# Fitting a minibinder to a TraR/DksA zinc finger protein

How does a small protein grip a surface that is oily in one spot and charged in the next? That is the problem posed by this TraR/DksA C4-type zinc finger protein from the Bacteroidota/Chlorobiota group. Covering its hydrophobic side chains also means taking water away from nearby charges, which then need new partners.

All the structures here are computed, and every change in binding is a model's estimate of interface quality, with nothing measured.

The target: MKESVLTDKQKEEIREIIEQQIQEADKELKVLKELTAAVEPDSSIGRISRMDAINNKTVNDAAYRNTRTRLKRLKNVLEKVDDPDYGRCVRCGEPIAFGRIQIMPEKRVCVHCSK

The 92-residue starting binder: EIEELRRKLEEFFRRLRNRRFPPRTLRRIMRDFIYRILREFFPDADEYTREEFEQLLDEEDLGNYHNSYDILSFFRRIFRFLLRNLRAREAQ

Computed backbone of the complex, before any changes:
């Protein structure tokens, strides 16, 4: 059985960070949903205006998808923060730097394995 | 010092909202700002040097965001990390 890489105090800190990031991502999704819904592809506006609207929609759609994926991953790791394996890289098994976990708690790979 | 850092972060983000930058330029501006903040508020910590920061994040993490919204969202999380560490230091 592997030892936990995070202390109880560190786990509590990370839980708080995850909860804060979930709240922020949820607010971001609401804003992004309104921005993507405001673009009408069949508007009677001129061709140039339509191309600009399509480009903005593509950017906003990508941001929405990225944020939704991150939110899902945050909710998943919130359930796993107490696991002894949380904080270890899933590719190499080595501990992930605590600062990296504080910034991106949903990322399960260390900096070396991420590239 | 916490309030001074918060004020500088808020002013920095306010200035960025009023301007348009290509994503690569925005990432560079944000990285340079982070290093200035580290130098000013964490001068004794080799842990927050450029080399240390790269041990936390690689080029792929910093370059994965292709739009200004995702870039700003990501750097907001980095700034909260910096504020948390300053609060922890000042509480001692």

The binder's helices 3 and 4 sit near target Arg100, Met104 and Val111, while its helix 5 reaches from target Ala63 to Ile17. Each design adds mutations to the best design so far and is compared with it.

## D61N, R77Q and N85M

Binder Asp61 forms salt bridges with target Arg100 and Lys107 and touches Met104. Binder Arg77 lies against target Gln21 and the like-charged Arg70, and binder Asn85 grazes target Gln102. Are these mutations predicted to let the binder engage the target more strongly?

No, far less strongly, and the model cannot place the binder reliably. Losing Asp61's charge is a plausible cause, though the other mutations may contribute.

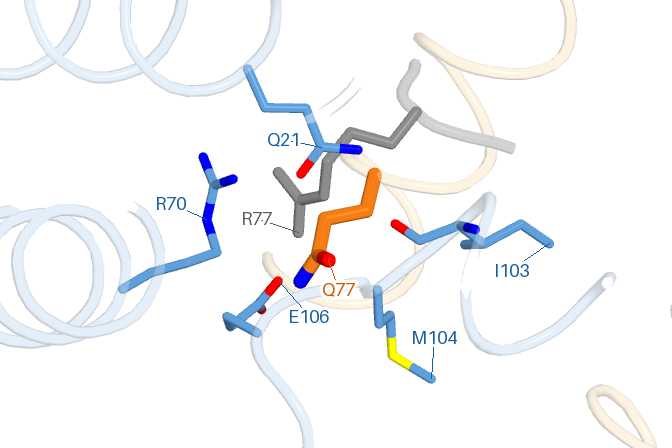
R77Q near target Gln21, Arg70 and Met104, with the old side chain gray, the new one orange and target residues blue. The close-ups each come from a single predicted structure, whose polar contacts are dashed; some don't hold up in repeat predictions, and the text doesn't count them.

## N67M, S73Y and R84L

Binder Asn67 rests on target Val59, binder Ser73 hydrogen-bonds to target Glu28 and Arg70, and binder Arg84 meets target Glu13 and Ile17. How is predicted binding affected?

Very negatively, again with no dependable pose. A bulky tyrosine may not fit the polar niche that serine occupies, but that is only an inference.

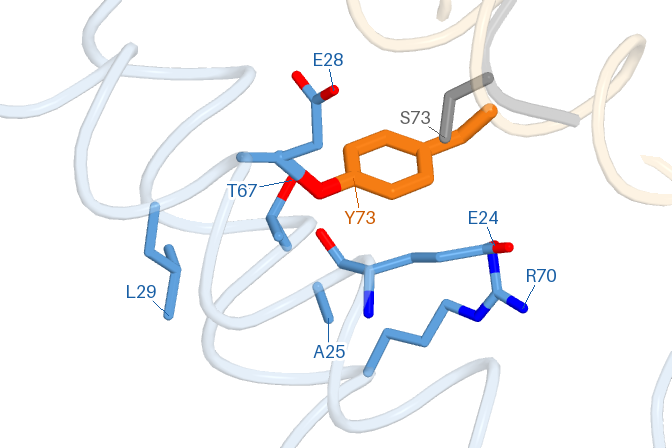
S73Y beside target Glu28, Thr67 and Arg70.

## L57F and Y69R

Binder Leu57 touches target Met104, and binder Tyr69 lies across target Glu28, Leu32 and Ala63. Is complex formation predicted to be favoured or disfavoured?

Neither; it is about the same. Phe57 only skims the target, while Arg69 keeps target Leu32 and Ala63 and hydrogen-bonds to Asn60. Arginine's carbon chain may stand in for the ring. The starting design stays.

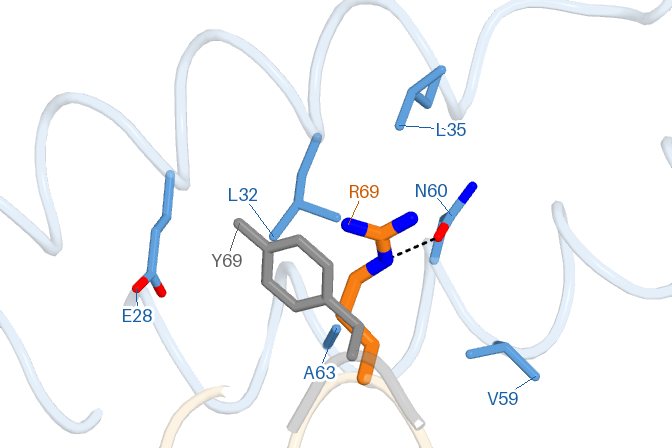
Y69R among target Glu28, Leu32, Asn60 and Ala63.

## E60Q, Y69K and R77L

Binder Glu60 lies against target Lys115, Tyr69 covers the target's Leu32 patch, and Arg77 meets target Gln21 and Arg70. Should we expect stronger engagement?

No, much weaker, with no trustworthy pose. Both designs that replace Arg77 fare badly, hinting that it is useful despite the positive charge nearby.

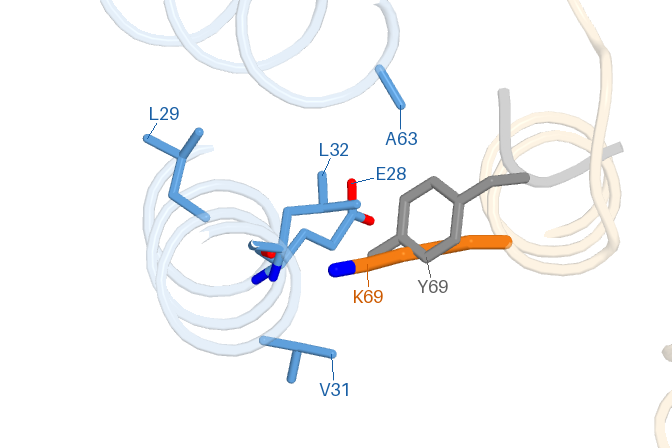
Y69K near target Glu28, Leu32 and Ala63, with the variant laid onto the earlier design's pose.

## N18R, E52L and Q55D

Binder Asn18 and Glu52 have no lasting target contact, and binder Gln55 brushes target Val111. What happens to modelled binding?

It improves, and all three mutations are carried forward. Leu52 settles on target Gly99 and Arg100, Asp55 sits against target Val111, and Arg18 stays clear. Binder Leu56 trades target Gly99 and Arg100 for Ile103, and binder Leu57 leaves target Met104. Leucine probably suits the exposed surface at glycine and arginine's carbon stem better than glutamate does.

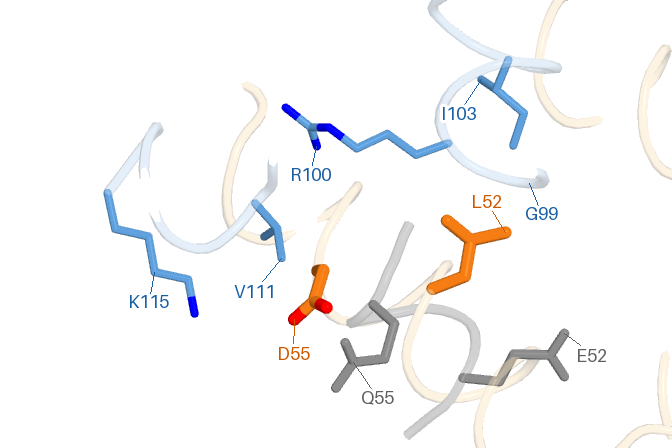
E52L and Q55D near target Gly99, Arg100 and Val111, with the old binder laid onto this design's pose.

## T49L, S68P and F79M

Binder Thr49 and Phe79 make no consistent target contact, while binder Ser68 just reaches target Val59. Does the model favour or disfavour the resulting complex?

It favours it, making this the best design so far. The mutated residues gain no contacts, so the cause is unclear, though proline may steady the start of helix 5. Elsewhere, binder Tyr48 gains a hydrogen bond to target Gly99's backbone, while binder Leu56 and Tyr69 release target Ile103 and Glu28, respectively.

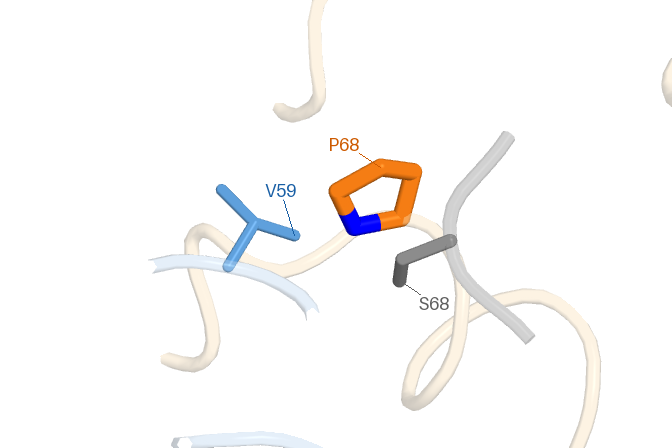
S68P beside target Val59.

## L56A, E59R and R84I

Binder Leu56 now rests on target Met104, binder Glu59 pairs with target Arg100, and binder Arg84 spans target Glu13 and Ile17. Will the predicted grip tighten?

No, it loosens greatly, and the binder shifts. Ala56 only grazes target Val111, Arg59 finds no partner, and Ile84 keeps only target Ile17. Binder Arg80 also leaves target Glu24. New salt bridges from binder Asp61 and Arg77 apparently cannot offset the lost packing.

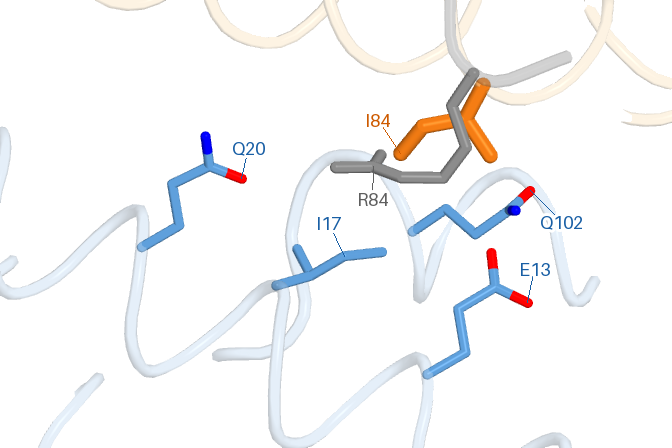
R84I near target Glu13, Ile17 and Gln20.

## F53N, Y65L and F81S

Binder Phe53 touches target Ile103, and binder Phe81 covers target Gly99, Gln102 and Ile103. Binder Tyr65 has no stable contact. How does computed binding respond?

Very negatively. Asn53 and Leu65 stay off the target, Ser81 hardly reaches it, and the pose moves, breaking Tyr48's hydrogen bond. Small polar side chains probably leave target Ile103 poorly covered.

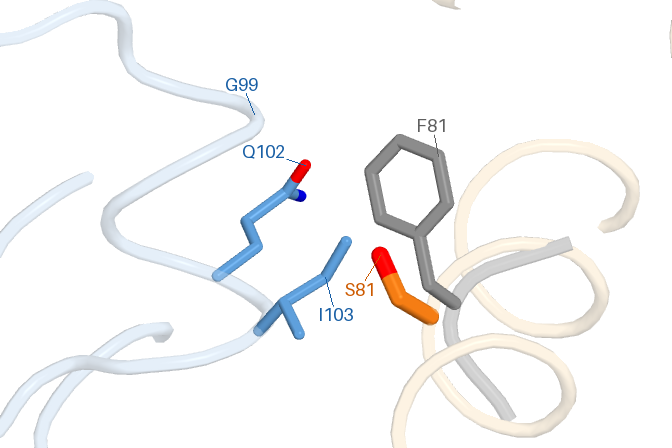
F81S facing target Gly99, Gln102 and Ile103.

## L62R and Y69K

Binder Leu62 has no regular target partner, and binder Tyr69 now lies on target Leu32, Leu35 and Val59. Is association predicted to be helped or hindered?

Neither, so the best design so far stands. Arg62 reaches target Lys115, and Lys69 lies along target Leu32, Val59, Asn60 and Ala63. The ring at 69 looks dispensable, and lysine alone seems unlikely to explain the earlier loss with E60Q and R77L.

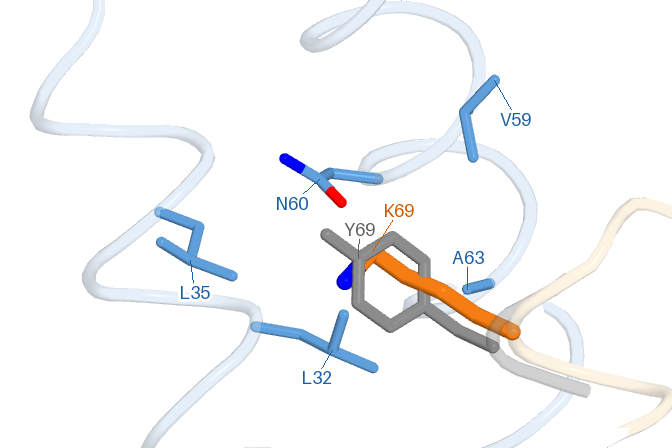
Y69K against target Leu32, Val59, Asn60 and Ala63.

## D55L, L56F and R80Q

Binder Asp55 and Leu56 touch target Val111 and Met104, respectively. Binder Arg80 lies along target Gln20 and forms a salt bridge with Glu24. Is stronger engagement predicted?

No, far weaker. Leu55 scarcely meets target Val111, and Gln80 keeps just a hydrogen bond to target Glu24. In a shifted pose, Phe56 contacts target Ala97, Gly99 and Arg100, while binder Tyr48 and Leu52 lose their hold. The larger ring may displace them, and the lost salt bridge may add to the cost.

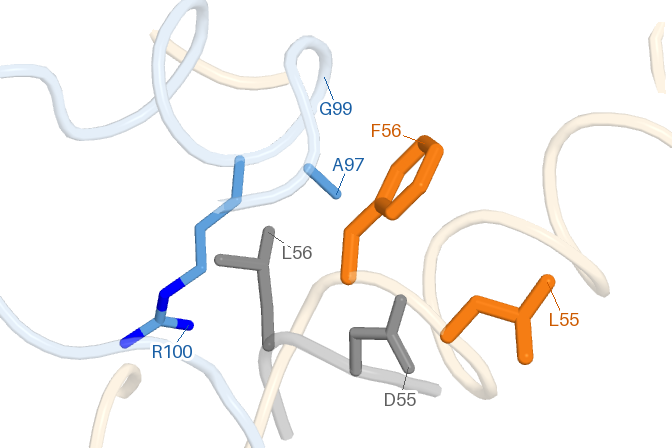
L56F and D55L with target Ala97, Gly99 and Arg100, the old binder laid onto this design's pose.

## D55Y and R80N

Here too, binder Asp55 starts on target Val111, and binder Arg80 on target Gln20 and Glu24. What is the effect on predicted binding?

Strongly negative. Both new side chains make only glancing contact, and the binder moves, again detaching Tyr48 and Leu52. That shift therefore does not require Phe56. Asp55, Arg80 or both probably help hold the pose.

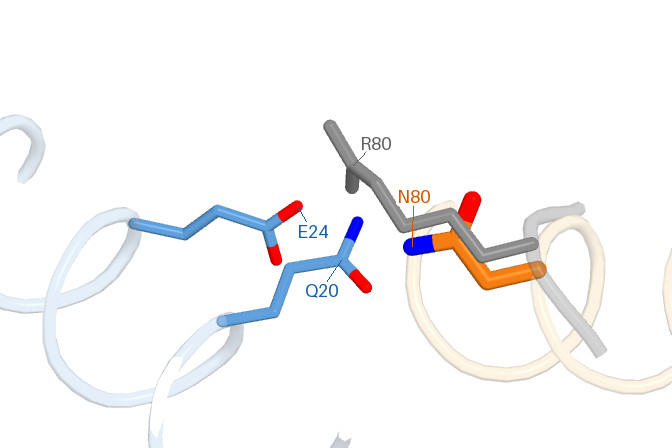
R80N near target Gln20 and Glu24.

## Y65F, Y69N and F74Y

Binder Tyr65 sits clear of the target, Tyr69 covers target Leu32, Leu35 and Val59, and Phe74 touches target Met104. Is the modelled complex favoured or disfavoured?

Disfavoured. Phe65 stays clear, and Asn69 swaps hydrophobic packing for a hydrogen bond to target Asn60. Tyr74 still touches target Met104, but binder Leu56 no longer does. Reduced nonpolar contact may explain the decline.

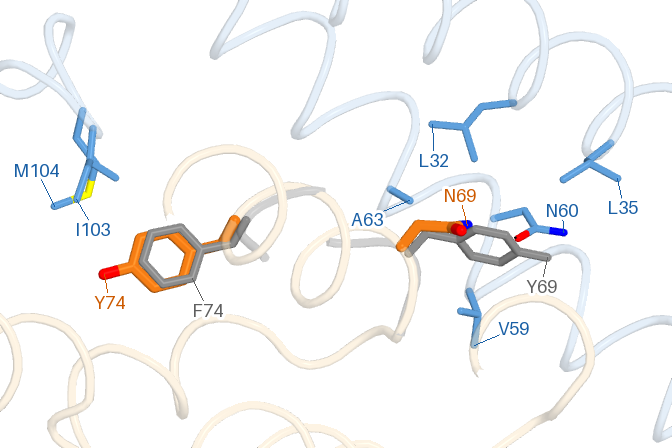
Y69N and F74Y with target Leu32, Asn60 and Met104.

## Y48L, L52M and E59A

Binder Tyr48 hydrogen-bonds to target Gly99's backbone, Leu52 covers target Gly99 and Arg100, and Glu59 pairs with that arginine. Does the model expect a firmer hold?

No, a weaker one. Leu48 and Ala59 lose contact, and Met52 keeps only target Gly99. Binder Asp61 takes over target Arg100, so the missing tyrosine hydroxyl and thinner packing seem the likelier costs.

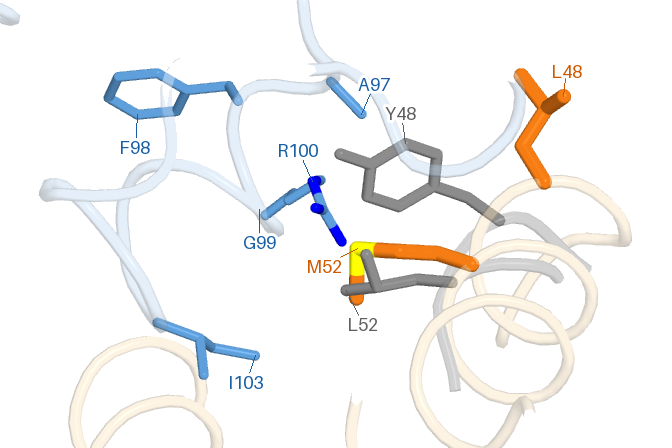
L52M and Y48L near target Phe98, Gly99 and Arg100.

## E59K and Y69V

Binder Glu59 forms its salt bridge with target Arg100, and binder Tyr69 rests on target Leu32, Leu35 and Val59. How is predicted binding affected?

Positively, and both mutations are kept. Lys59 has no lasting contact, and Val69 sits on target Ala63. Binder Asp61 pairs with target Arg100 and replaces Leu56 on target Met104, while binder Glu60 reaches target Lys115. This arrangement may help, but Asp61 makes the same contacts in several poorer designs, so it cannot be the whole explanation.

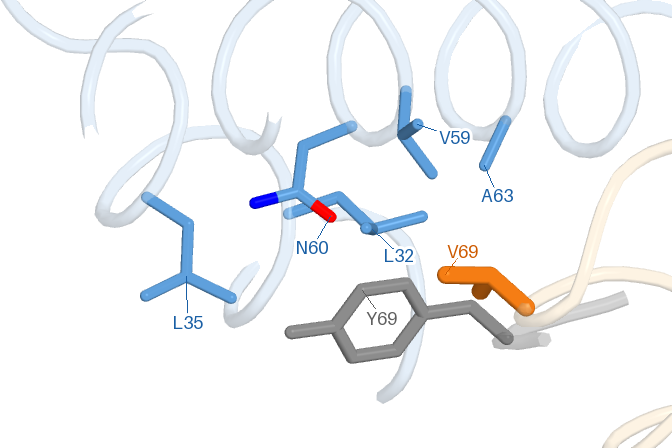
Y69V near target Leu32, Val59 and Ala63.

## K59E, D70I and F75L

Binder Lys59 and Phe75 have no steady partners on the target, while binder Asp70 hydrogen-bonds to target Asn66. Is complex formation expected to be favoured or disfavoured?

Heavily disfavoured. Glu59 reclaims target Arg100 and bonds to Ser114, pushing binder Asp61's pairing to target Lys107. Ile70 touches target Ala63, and Leu75 stays away. Earlier leading designs carry Glu59, which casts suspicion on the lost Asn66 bond or altered packing within the binder.

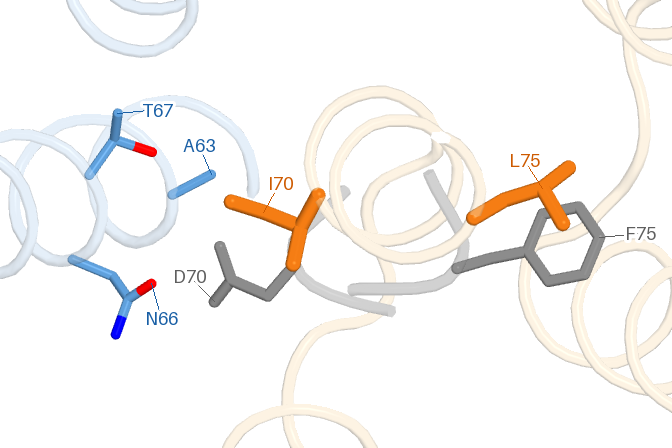
D70I beside target Ala63, Asn66 and Thr67.

## L56E and F81Y

Binder Leu56 now only brushes target Arg100, Ile103 and Met104, while binder Phe81 covers target Gly99, Gln102 and Ile103. Will modelled engagement be stronger?

No, much weaker. Tyr81 keeps the same partners and Glu56 remains peripheral, but binder Leu52, Asp55 and Asp61 lose packing. Putting a charge and a hydroxyl near this hydrophobic patch may cost hydration without adequate return.

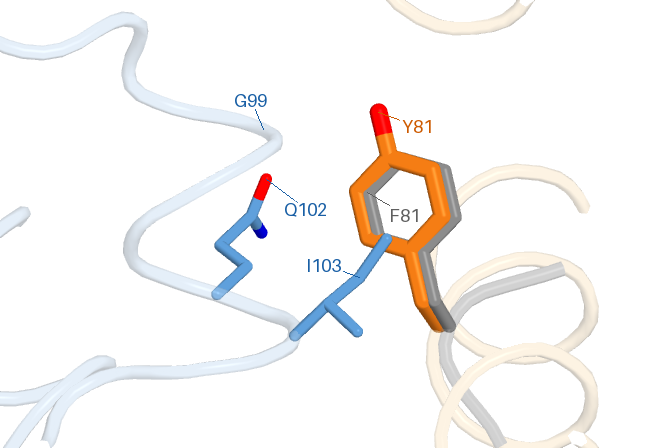
F81Y against target Gly99, Gln102 and Ile103.

## L26I, I37A and V69K

Binder Leu26 and Ile37, in helix 2, make no lasting target contact, and binder Val69 touches target Ala63. How does predicted binding change?

It falls sharply. Lys69 reaches target Val59 and Ala63, binder Asp55 leaves target Val111, and Ile26 and Ala37 stay off the interface. These contacts explain little. Since lysine at 69 is tolerated alongside L62R, disturbed packing inside the binder is a plausible cause.

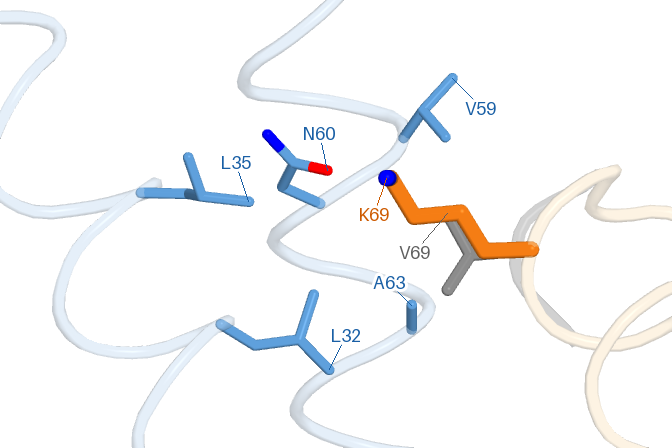
V69K near target Leu32, Val59 and Ala63.

## What this target wants from a binder

The best design overall carries N18R, T49L, E52L, Q55D, E59K, S68P, Y69V and F79M. It is predicted to bind far better than the start, with a confidently modelled interface.

Its sequence: EIEELRRKLEEFFRRLRRRRFPPRTLRRIMRDFIYRILREFFPDADEYLRELFEDLLDKEDLGNYHNPVDILSFFRRIMRFLLRNLRAREAQ

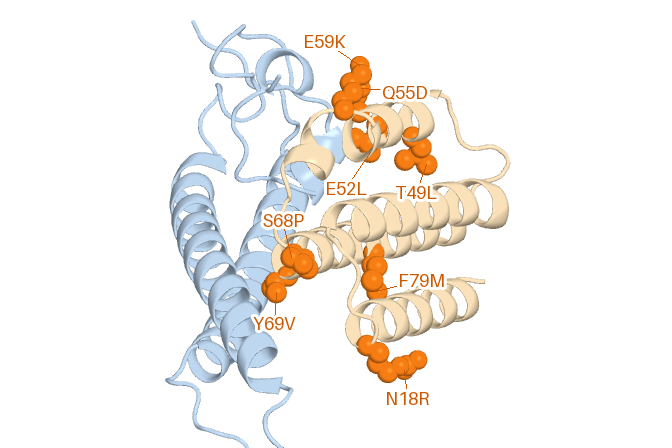
The final complex, with the target pale blue, the binder pale orange and side chains that differ from the start as orange spheres.

Because mutations arrive in groups, preferences at single positions remain inferences. The predictions favour hydrophobic cover from target Gly99 to Met104, supplied by binder Leu52, Phe74, Ile78 and Phe81, with Leu56 kept nearby. Binder Tyr48 adds a hydroxyl that bonds to the backbone of target Phe98 and Gly99, and binder Asp55 sits on target Val111.

Around that patch, they favour matched polar groups. Binder Asp61 pairs with target Arg100, Glu60 meets target Lys115, Asp70 bonds to target Asn66, and a small Ser73 links target Glu28 and Arg70. Binder Arg76 and Arg80 pair with target Glu28 and Glu24, while the long side chains of Arg77 and Arg84 lie against target Gln21 and Ile17. Binder position 69 is more forgiving, with valine in the best design.

The predictions argue against adding polarity around target Ile103, replacing binder Leu56, removing the arginines at binder positions 77, 80 and 84, or trimming hydrophobic residues in helix 2, even though they lie away from the target.